# Substitutions in a minibinder against a ChsH2 OB-fold protein

The target was a ChsH2 C-terminal OB-fold domain-containing protein from Cellvibrionales, possibly represented here by a single domain. Its binding site consisted mainly of strands bearing aromatic and aliphatic side chains, bordered by loops.

Target sequence: MSQPDLLKQPFELGFTYTRSTGPVVGRFLTGLRNREIIGNRASDGRVIVPPMEYDPVTADALDEFVPVSDEGVIVSWAWVSEPREAHPMEKPFAWAMIRLKGADVPMIHCVAAPEESAVSTGARVKARWVDEPRGYITDIACFELMGDAS

Starting minibinder, 93 residues: SNNGGIDVLLIIRDPNLTDLQALSKIFAALTKAFNEALPNVLIIMPKKYLHLLMRVKDLLDNFGFTIKVKLEEDGDKVTAYVRVKFPGEPDDN

Here is the predicted structure of the unmutated complex.
């Protein structure tokens, strides 16, 4: 095997989200730019967020778009106690599967919490939007715990 | 990594899980992998769940992670060799 060379890969080919430019993905990203979360309806009636071009079971095109809430509940989560530079948050946080109100399939995003013990399955969360959304998943900076008084 | 470099192993034997149950298991395996810098994940599961692995991959790709999947099919089962790469890390290949 050849020896590794520190300059063999002077650039990182970051995985780019621009390759997914179909009309369904475009509609979702446009929604995020307007602080709206858009899903679509699968053939079995379930609302999928983020939306998909085709039903994964039937292969039917999915063209019924459905707005969903930016509030939801944590379905599953994993705590990140020592975020790496590549992680989307600098302080400890939870990677979470979040089922948004109006959606039947969870999406993945970060939940900000002061400590791991504040996070639980079923906890209510709300999106915290960036000041200038641009049409990326990170237009939602994170989800925040709503507390149980609401 | 080398041939003995499986960092996270997920075996799903039950072909009757709901999509949410199967997604949750796959999510846990993949998030453990990149949270702990354990990039090599082996998943053995019924083939019917493969689209859920690809779904989790697509969701995580939105955050700039690269997840490469190599598949071996055997009847109704798949073995997925999953390499999780953090943004800015070089490829193995």
């Amino acid at each position: 095997m050849s020896q590794p060379d520190l300059l063999k890969q002077p650039f990182e080919l970051g995985f780019t989200y621009t390759r997914s430019t179909g009309p369904v993905v475009g509609r979702f990203l446009t929604g995020l730019r307007n602080r709206e979360i858009i899903g679509n309806r699968a053939s079995d009636g379930r609302v999928i967020v983020p939306p998909m071009e085709y039903d994964p079971v039937t292969a039917d095109a999915l063209d019924e778009f459905v707005p969903v809430s930016d509030e939801g509940v944590i379905v599953s989560w994993a705590w990140v106690s020592e975020p790496r530079e590549a992680h989307p948050m600098e302080k400890p946080f939870a990677w979470a599967m979040i089922r948004l109100k109006g959606a039947d399939v969870p999406m993945i995003h970060c939940v900000a919490a002061p400590e791991e013990s504040a996070v639980s399955t079923g906890a209510r969360v709300k999106a915290r939007w960036v000041d200038e959304p641009r049409g990326y998943i990170t237009d939602i900076a994170c989800f925040e715990l709503m507390g149980d008084a609401s | 990594s080398n041939n003995g470099g499986i960092d996270v192993l997920l075996i799903i034997r039950d072909p009757n899980l709901t999509d949410l149950q199967a997604l949750s298991k796959i999510f846990a395996a993949l998030t453990k992998a990149f949270n702990e810098a354990l990039p090599n994940v082996l998943i053995i599961m019924p083939k019917k769940y493969l689209h859920l692995l690809m779904r989790v991959k697509d969701l995580l790709d939105n955050f700039g992670f690269t997840i490469k999947v190599k598949l071996e099919e055997d009847g109704d089962k798949v073995t997925a060799y999953v390499r999780v790469k953090f943004p800015g890390e070089p490829d193995d290949n």

All structures and binding effects described here were computed, and none was measured. The starting binder met the target through two helices and nearby loops. In each round, a script applied one or more substitutions to the running best, and the variant was compared with that parent.

## Helix 2 and the C-terminal loop

Round 1 introduced p.Phe63Arg, which was predicted to impair binding severely. Binder Phe63, on helix 2, had nestled among target Pro88, Trp95, His109, Ile137 and Thr138, whereas the arginine variant could not be placed reliably on the target. This largely nonpolar pocket probably suited an aromatic ring better than a flexible, charged side chain. The starting design was retained.

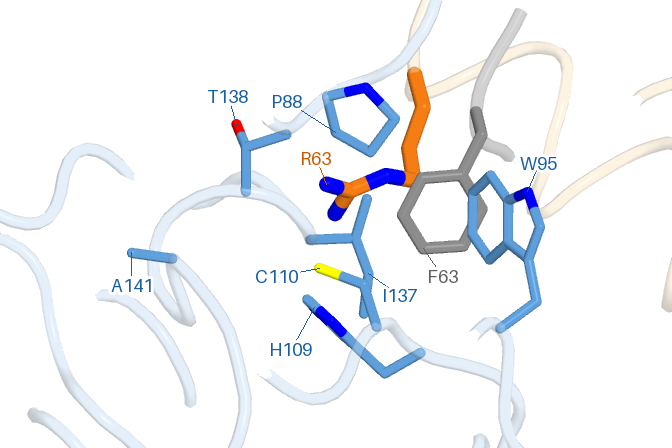
The p.Phe63Arg substitution, with the old side chain in gray, the new one in orange, and target residues including Pro88, Trp95, His109 and Ile137 in blue. In every panel, a dashed line is a polar contact in that particular model; a bond that most other predictions lack is treated as absent in the text.

In round 2, p.Asp61Val/p.Glu89Arg left predicted binding about the same. Neither original residue had held a persistent contact. Afterwards, binder Val61 only grazed target Arg19 and binder Arg89 remained unengaged, which suggested that little depended on either side chain. The pair was not kept.

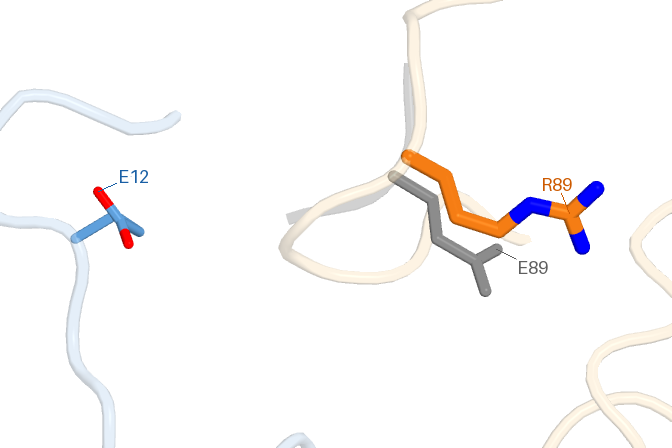
The p.Glu89Arg substitution, shown with target Glu12.

The round 3 variant, p.Arg55Ile/p.Asp91Ser, underperformed in silico and was discarded. Binder Arg55 had hydrogen-bonded to the backbone of target Val49 and Pro50 and rested against Met52, while binder Asp91 had no stable partner. The variant yielded no dependable model of the complex. Because an isoleucine side chain cannot donate hydrogen bonds, position 55 was the likelier cause, although it was not tested alone.

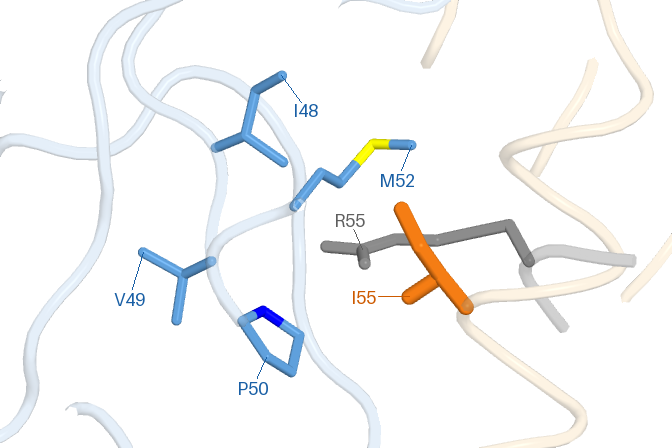
The p.Arg55Ile substitution, shown with target Ile48, Val49, Pro50 and Met52.

Round 4 introduced p.Leu60Phe, and predicted binding was stronger. Binder Leu60 had touched target Ile108; phenylalanine preserved that contact and also reached target Trp95. The larger ring plausibly covered more of this hydrophobic strand surface. Elsewhere, binder Lys57 gained a contact with target Tyr17. This variant became the running best.

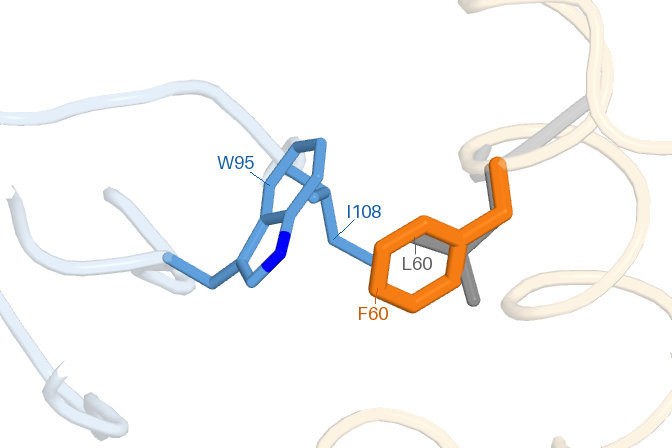
The p.Leu60Phe substitution beside target Trp95 and Ile108, with the old binder superimposed on the new pose.

With p.Phe63Leu in round 5, predicted binding was far weaker. Phenylalanine had occupied the pocket around target Pro88, Trp95 and His109, but with leucine no trustworthy binding arrangement emerged. Together with round 1, this implied that hydrophobicity alone was insufficient and that the ring's size or flat shape mattered. Binder Phe63 stayed.

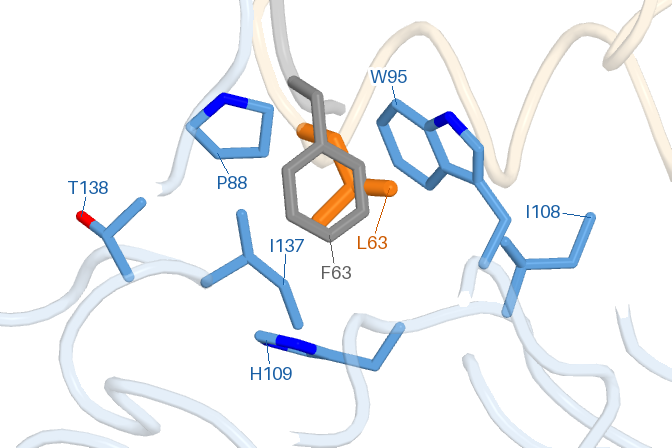
The p.Phe63Leu substitution among target Pro88, Trp95, Ile108, His109, Ile137 and Thr138.

## Both helices and the flanking loops

Round 6 tested p.Leu23Met, which was predicted to improve binding greatly and was carried forward. At this helix 1 position, both leucine and methionine lay against target Met97 and Pro106, although the binder shifted on the target. The longer, unbranched methionine may have allowed a better fit, but the unchanged partners did not explain so large a gain.

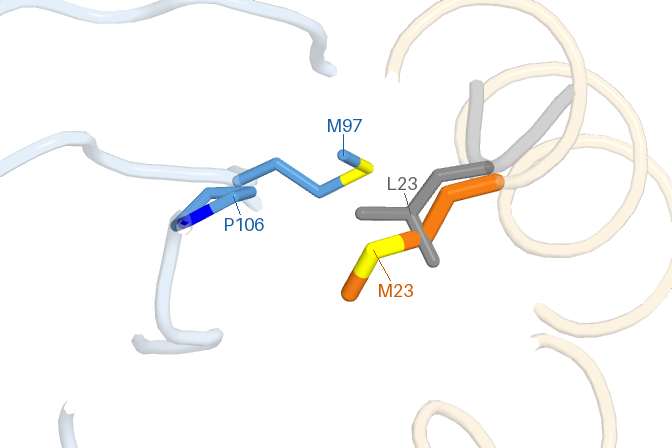
The p.Leu23Met substitution, shown with target Met97 and Pro106.

In round 7, p.Phe65Glu was predicted to impair binding and was rejected. Binder Phe65, in the loop after helix 2, had leaned on target Trp95, whereas glutamate found no lasting partner. The binder also moved, and its Phe86 lost contact with target His87. A carboxylate was presumably a poor replacement for a ring beside the tryptophan.

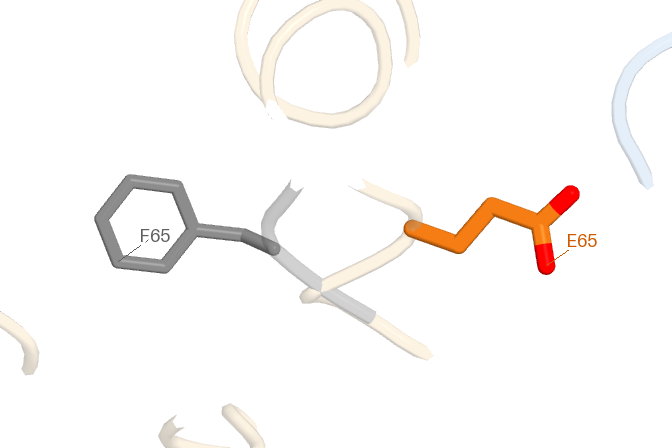
The p.Phe65Glu substitution, with the old binder superimposed on the new pose and no target residue near enough to draw.

The round 8 variant, p.Phe34Ile/p.Asn62Met, outperformed the running best in silico and replaced it. Binder Phe34 had only brushed target Arg84 and His87, while Ile34 hydrogen-bonded to Arg84 through its backbone. At binder position 62, a hydrogen bond to target Arg19 gave way to packing against Phe28, Pro50 and Ile137, a nonpolar patch that seemed well suited to methionine. As the pose changed, binder Asn35 traded a hydrogen bond with the target's Trp79 backbone for one with His87. The gain could not be assigned to either substitution alone.

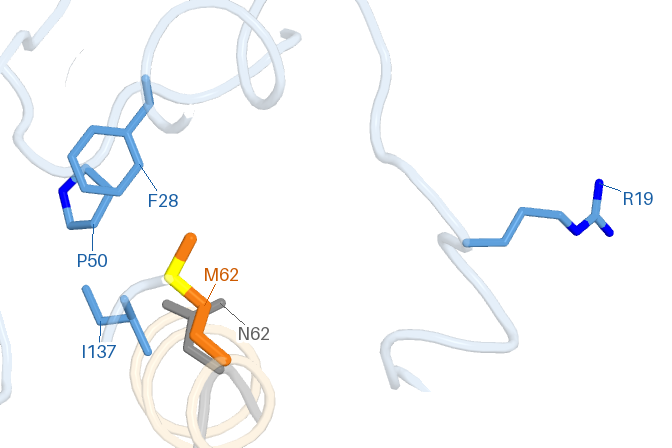
The p.Asn62Met substitution among target Arg19, Phe28, Pro50 and Ile137.

Round 9 combined p.Ile34Tyr/p.Phe63Asn, and predicted binding was weaker. Binder Tyr34 touched and hydrogen-bonded to target His87, in place of the backbone bond to Arg84. Of phenylalanine's partners, binder Asn63 kept only target Trp95, adding a hydrogen bond to the Ile108 backbone. In the altered pose, binder Met23 lost target Met97, and binder Asn35 lost its hydrogen bonds to target His87 and Trp95. An underfilled pocket would agree with the earlier results at position 63, though the tyrosine may also have contributed. Neither substitution was kept.

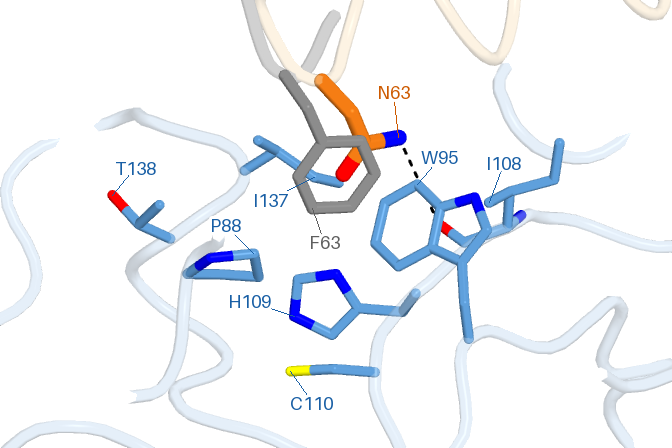
The p.Phe63Asn substitution, shown with target residues including Pro88, Trp95, Ile108 and His109.

Round 10 combined p.Ala28Lys/p.Phe86Asp, and the pair was predicted to improve binding. Binder Ala28 had made no regular contact, and lysine merely skimmed target Ser76 and Trp77. Binder Phe86 had rested on target Arg84 and Ala86; aspartate kept the Ala86 contact and formed a salt bridge with Arg84. The binder resettled, its Ser24 gaining a hydrogen bond to target Ser76, and its Asn35 gaining a backbone hydrogen bond to target Arg84 and packing against His87. Charge pairing was a plausible explanation, but the two substitutions were not separated. Both entered the running best.

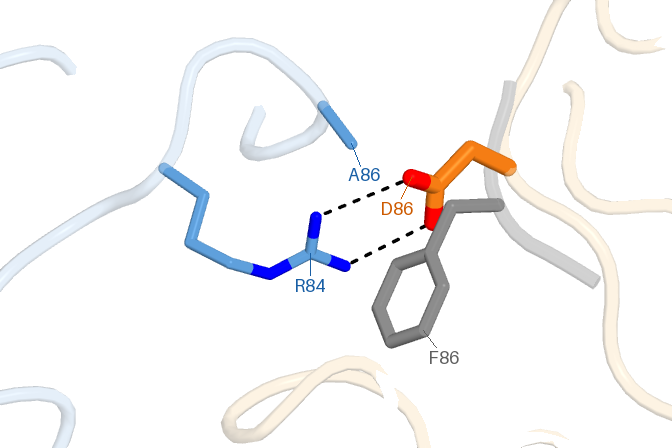
The p.Phe86Asp substitution beside target Arg84 and Ala86.

## The binder's strands and the Arg19 and Arg84 loops of the target

In round 11, p.Leu71Met made no appreciable difference to predicted binding and was not adopted. Although the pose moved, neither leucine nor methionine at this position on binder strand 3 engaged the target consistently.

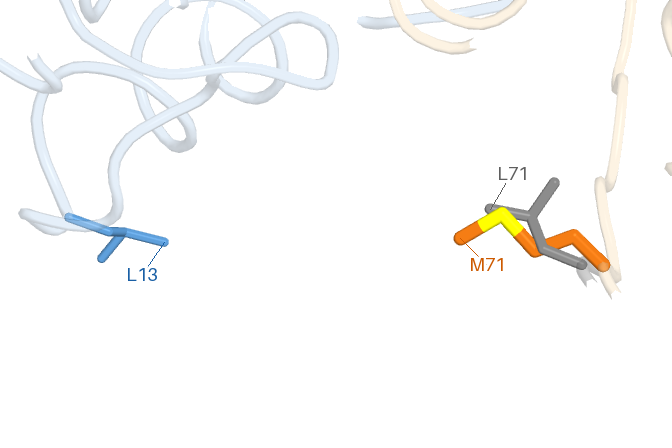
The p.Leu71Met substitution, shown with target Leu13.

The round 12 variant, p.Ile44Lys/p.Glu73Lys, performed on a par with the running best in silico. These positions, on binder strands 2 and 3, lacked stable target contacts before and after, so the added positive charge apparently found no partner. The pair was set aside.

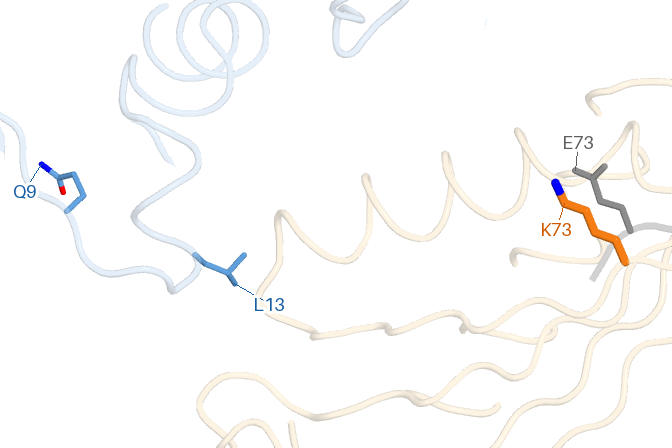
The p.Glu73Lys substitution, shown with target Gln9 and Leu13.

Round 13 tested p.Leu71Ala, and predicted binding was essentially unchanged. Like leucine, alanine formed no sustained contact, so shortening the side chain seemed to remove nothing from the interface. Binder Leu71 was retained.

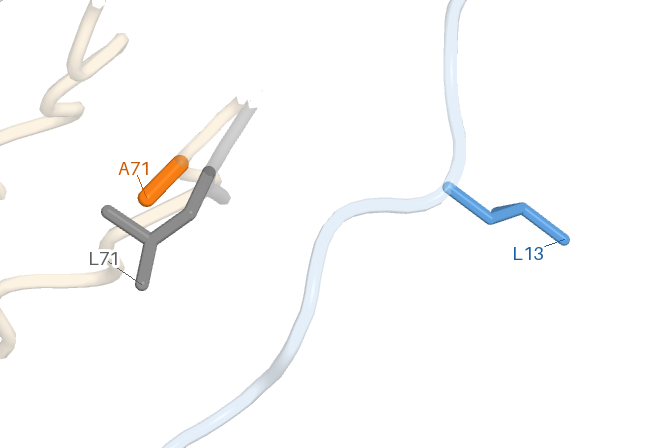
The p.Leu71Ala substitution, shown with target Leu13.

With p.Asp61Glu/p.Asp86Ser in round 14, predicted binding stayed roughly level. Binder Asp61 had made a backbone hydrogen bond to target Arg19, which Glu61 lacked. At binder position 86, serine replaced the salt bridge to target Arg84 with a hydrogen bond and gave up the Ala86 contact. The pose also changed, and binder Asn35 no longer packed against target His87. A neutral polar partner for Arg84 thus appeared adequate, at least in this pairing. The running best was unchanged.

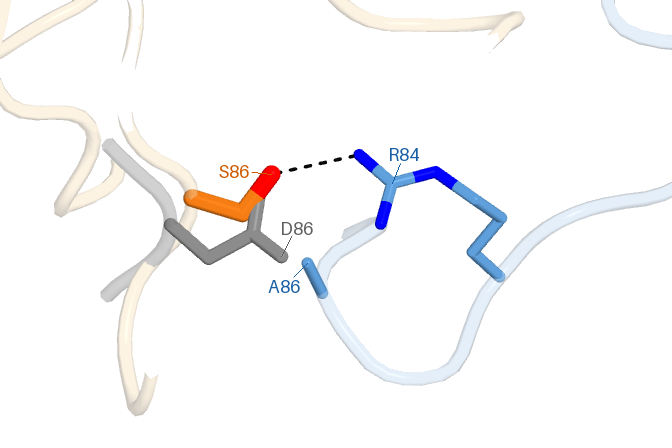
The p.Asp86Ser substitution beside target Arg84 and Ala86.

Round 15 introduced p.Leu71Glu, which was predicted neither to improve nor to impair binding noticeably and was not kept. Glutamate, like leucine, held no steady contact. The tolerance of methionine, alanine and glutamate suggested that binder position 71 lay outside the working interface.

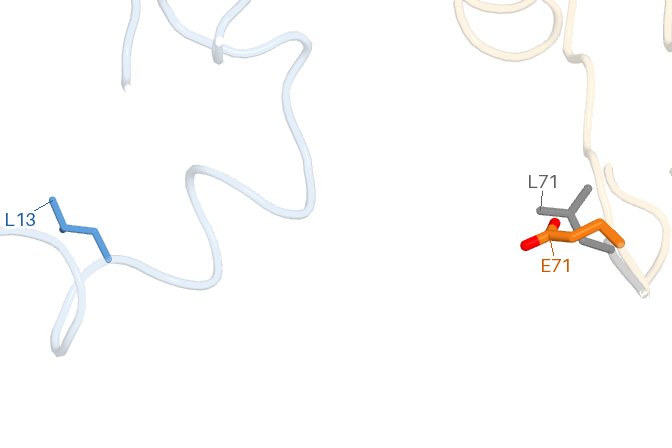
The p.Leu71Glu substitution, shown with target Leu13.

## The interface as a whole

The best design overall came from round 10 and carried p.Leu23Met/p.Ala28Lys/p.Phe34Ile/p.Leu60Phe/p.Asn62Met/p.Phe86Asp. Its predicted binding was far stronger than that of the starting design, and its interface was modelled with confidence.

Final sequence: SNNGGIDVLLIIRDPNLTDLQAMSKIFKALTKAINEALPNVLIIMPKKYLHLLMRVKDLFDMFGFTIKVKLEEDGDKVTAYVRVKDPGEPDDN

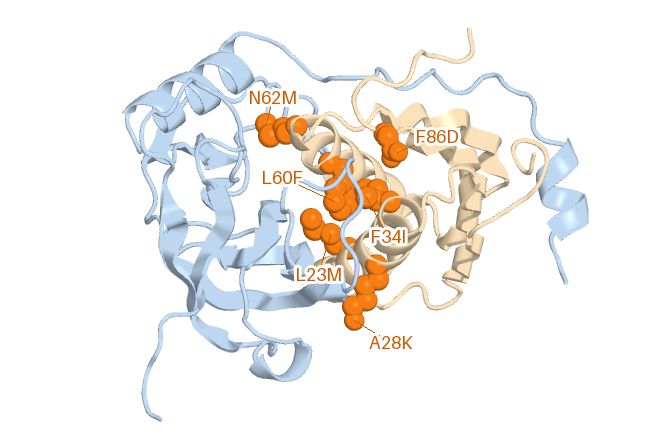
The whole final complex, with the target in pale blue, the binder in pale orange and the side chains that differ from the start as orange spheres.

The predictions favored an aromatic cluster around target Trp95 and Ile108, with phenylalanine at binder positions 60, 63 and 65. Binder Phe27, Thr31 and Leu59 covered the same surface but were never varied. Methionine was strongly preferred to leucine at binder position 23, against target Met97 and Pro106. Binder Met62, on the nonpolar patch at target Phe28, was favored in combination with binder Ile34.

Around this core, paired substitutions pointed more tentatively to arginine at binder position 55, for the backbone of target Val49 and Pro50, and to a small hydrogen-bond acceptor such as aspartate or serine at position 86, for target Arg84. The changes tried on the binder's strands offered no predicted benefit. The predictions argued against glutamate at binder position 65, probably against isoleucine at 55, and most strongly against replacing the ring at 63 with a charged or smaller side chain.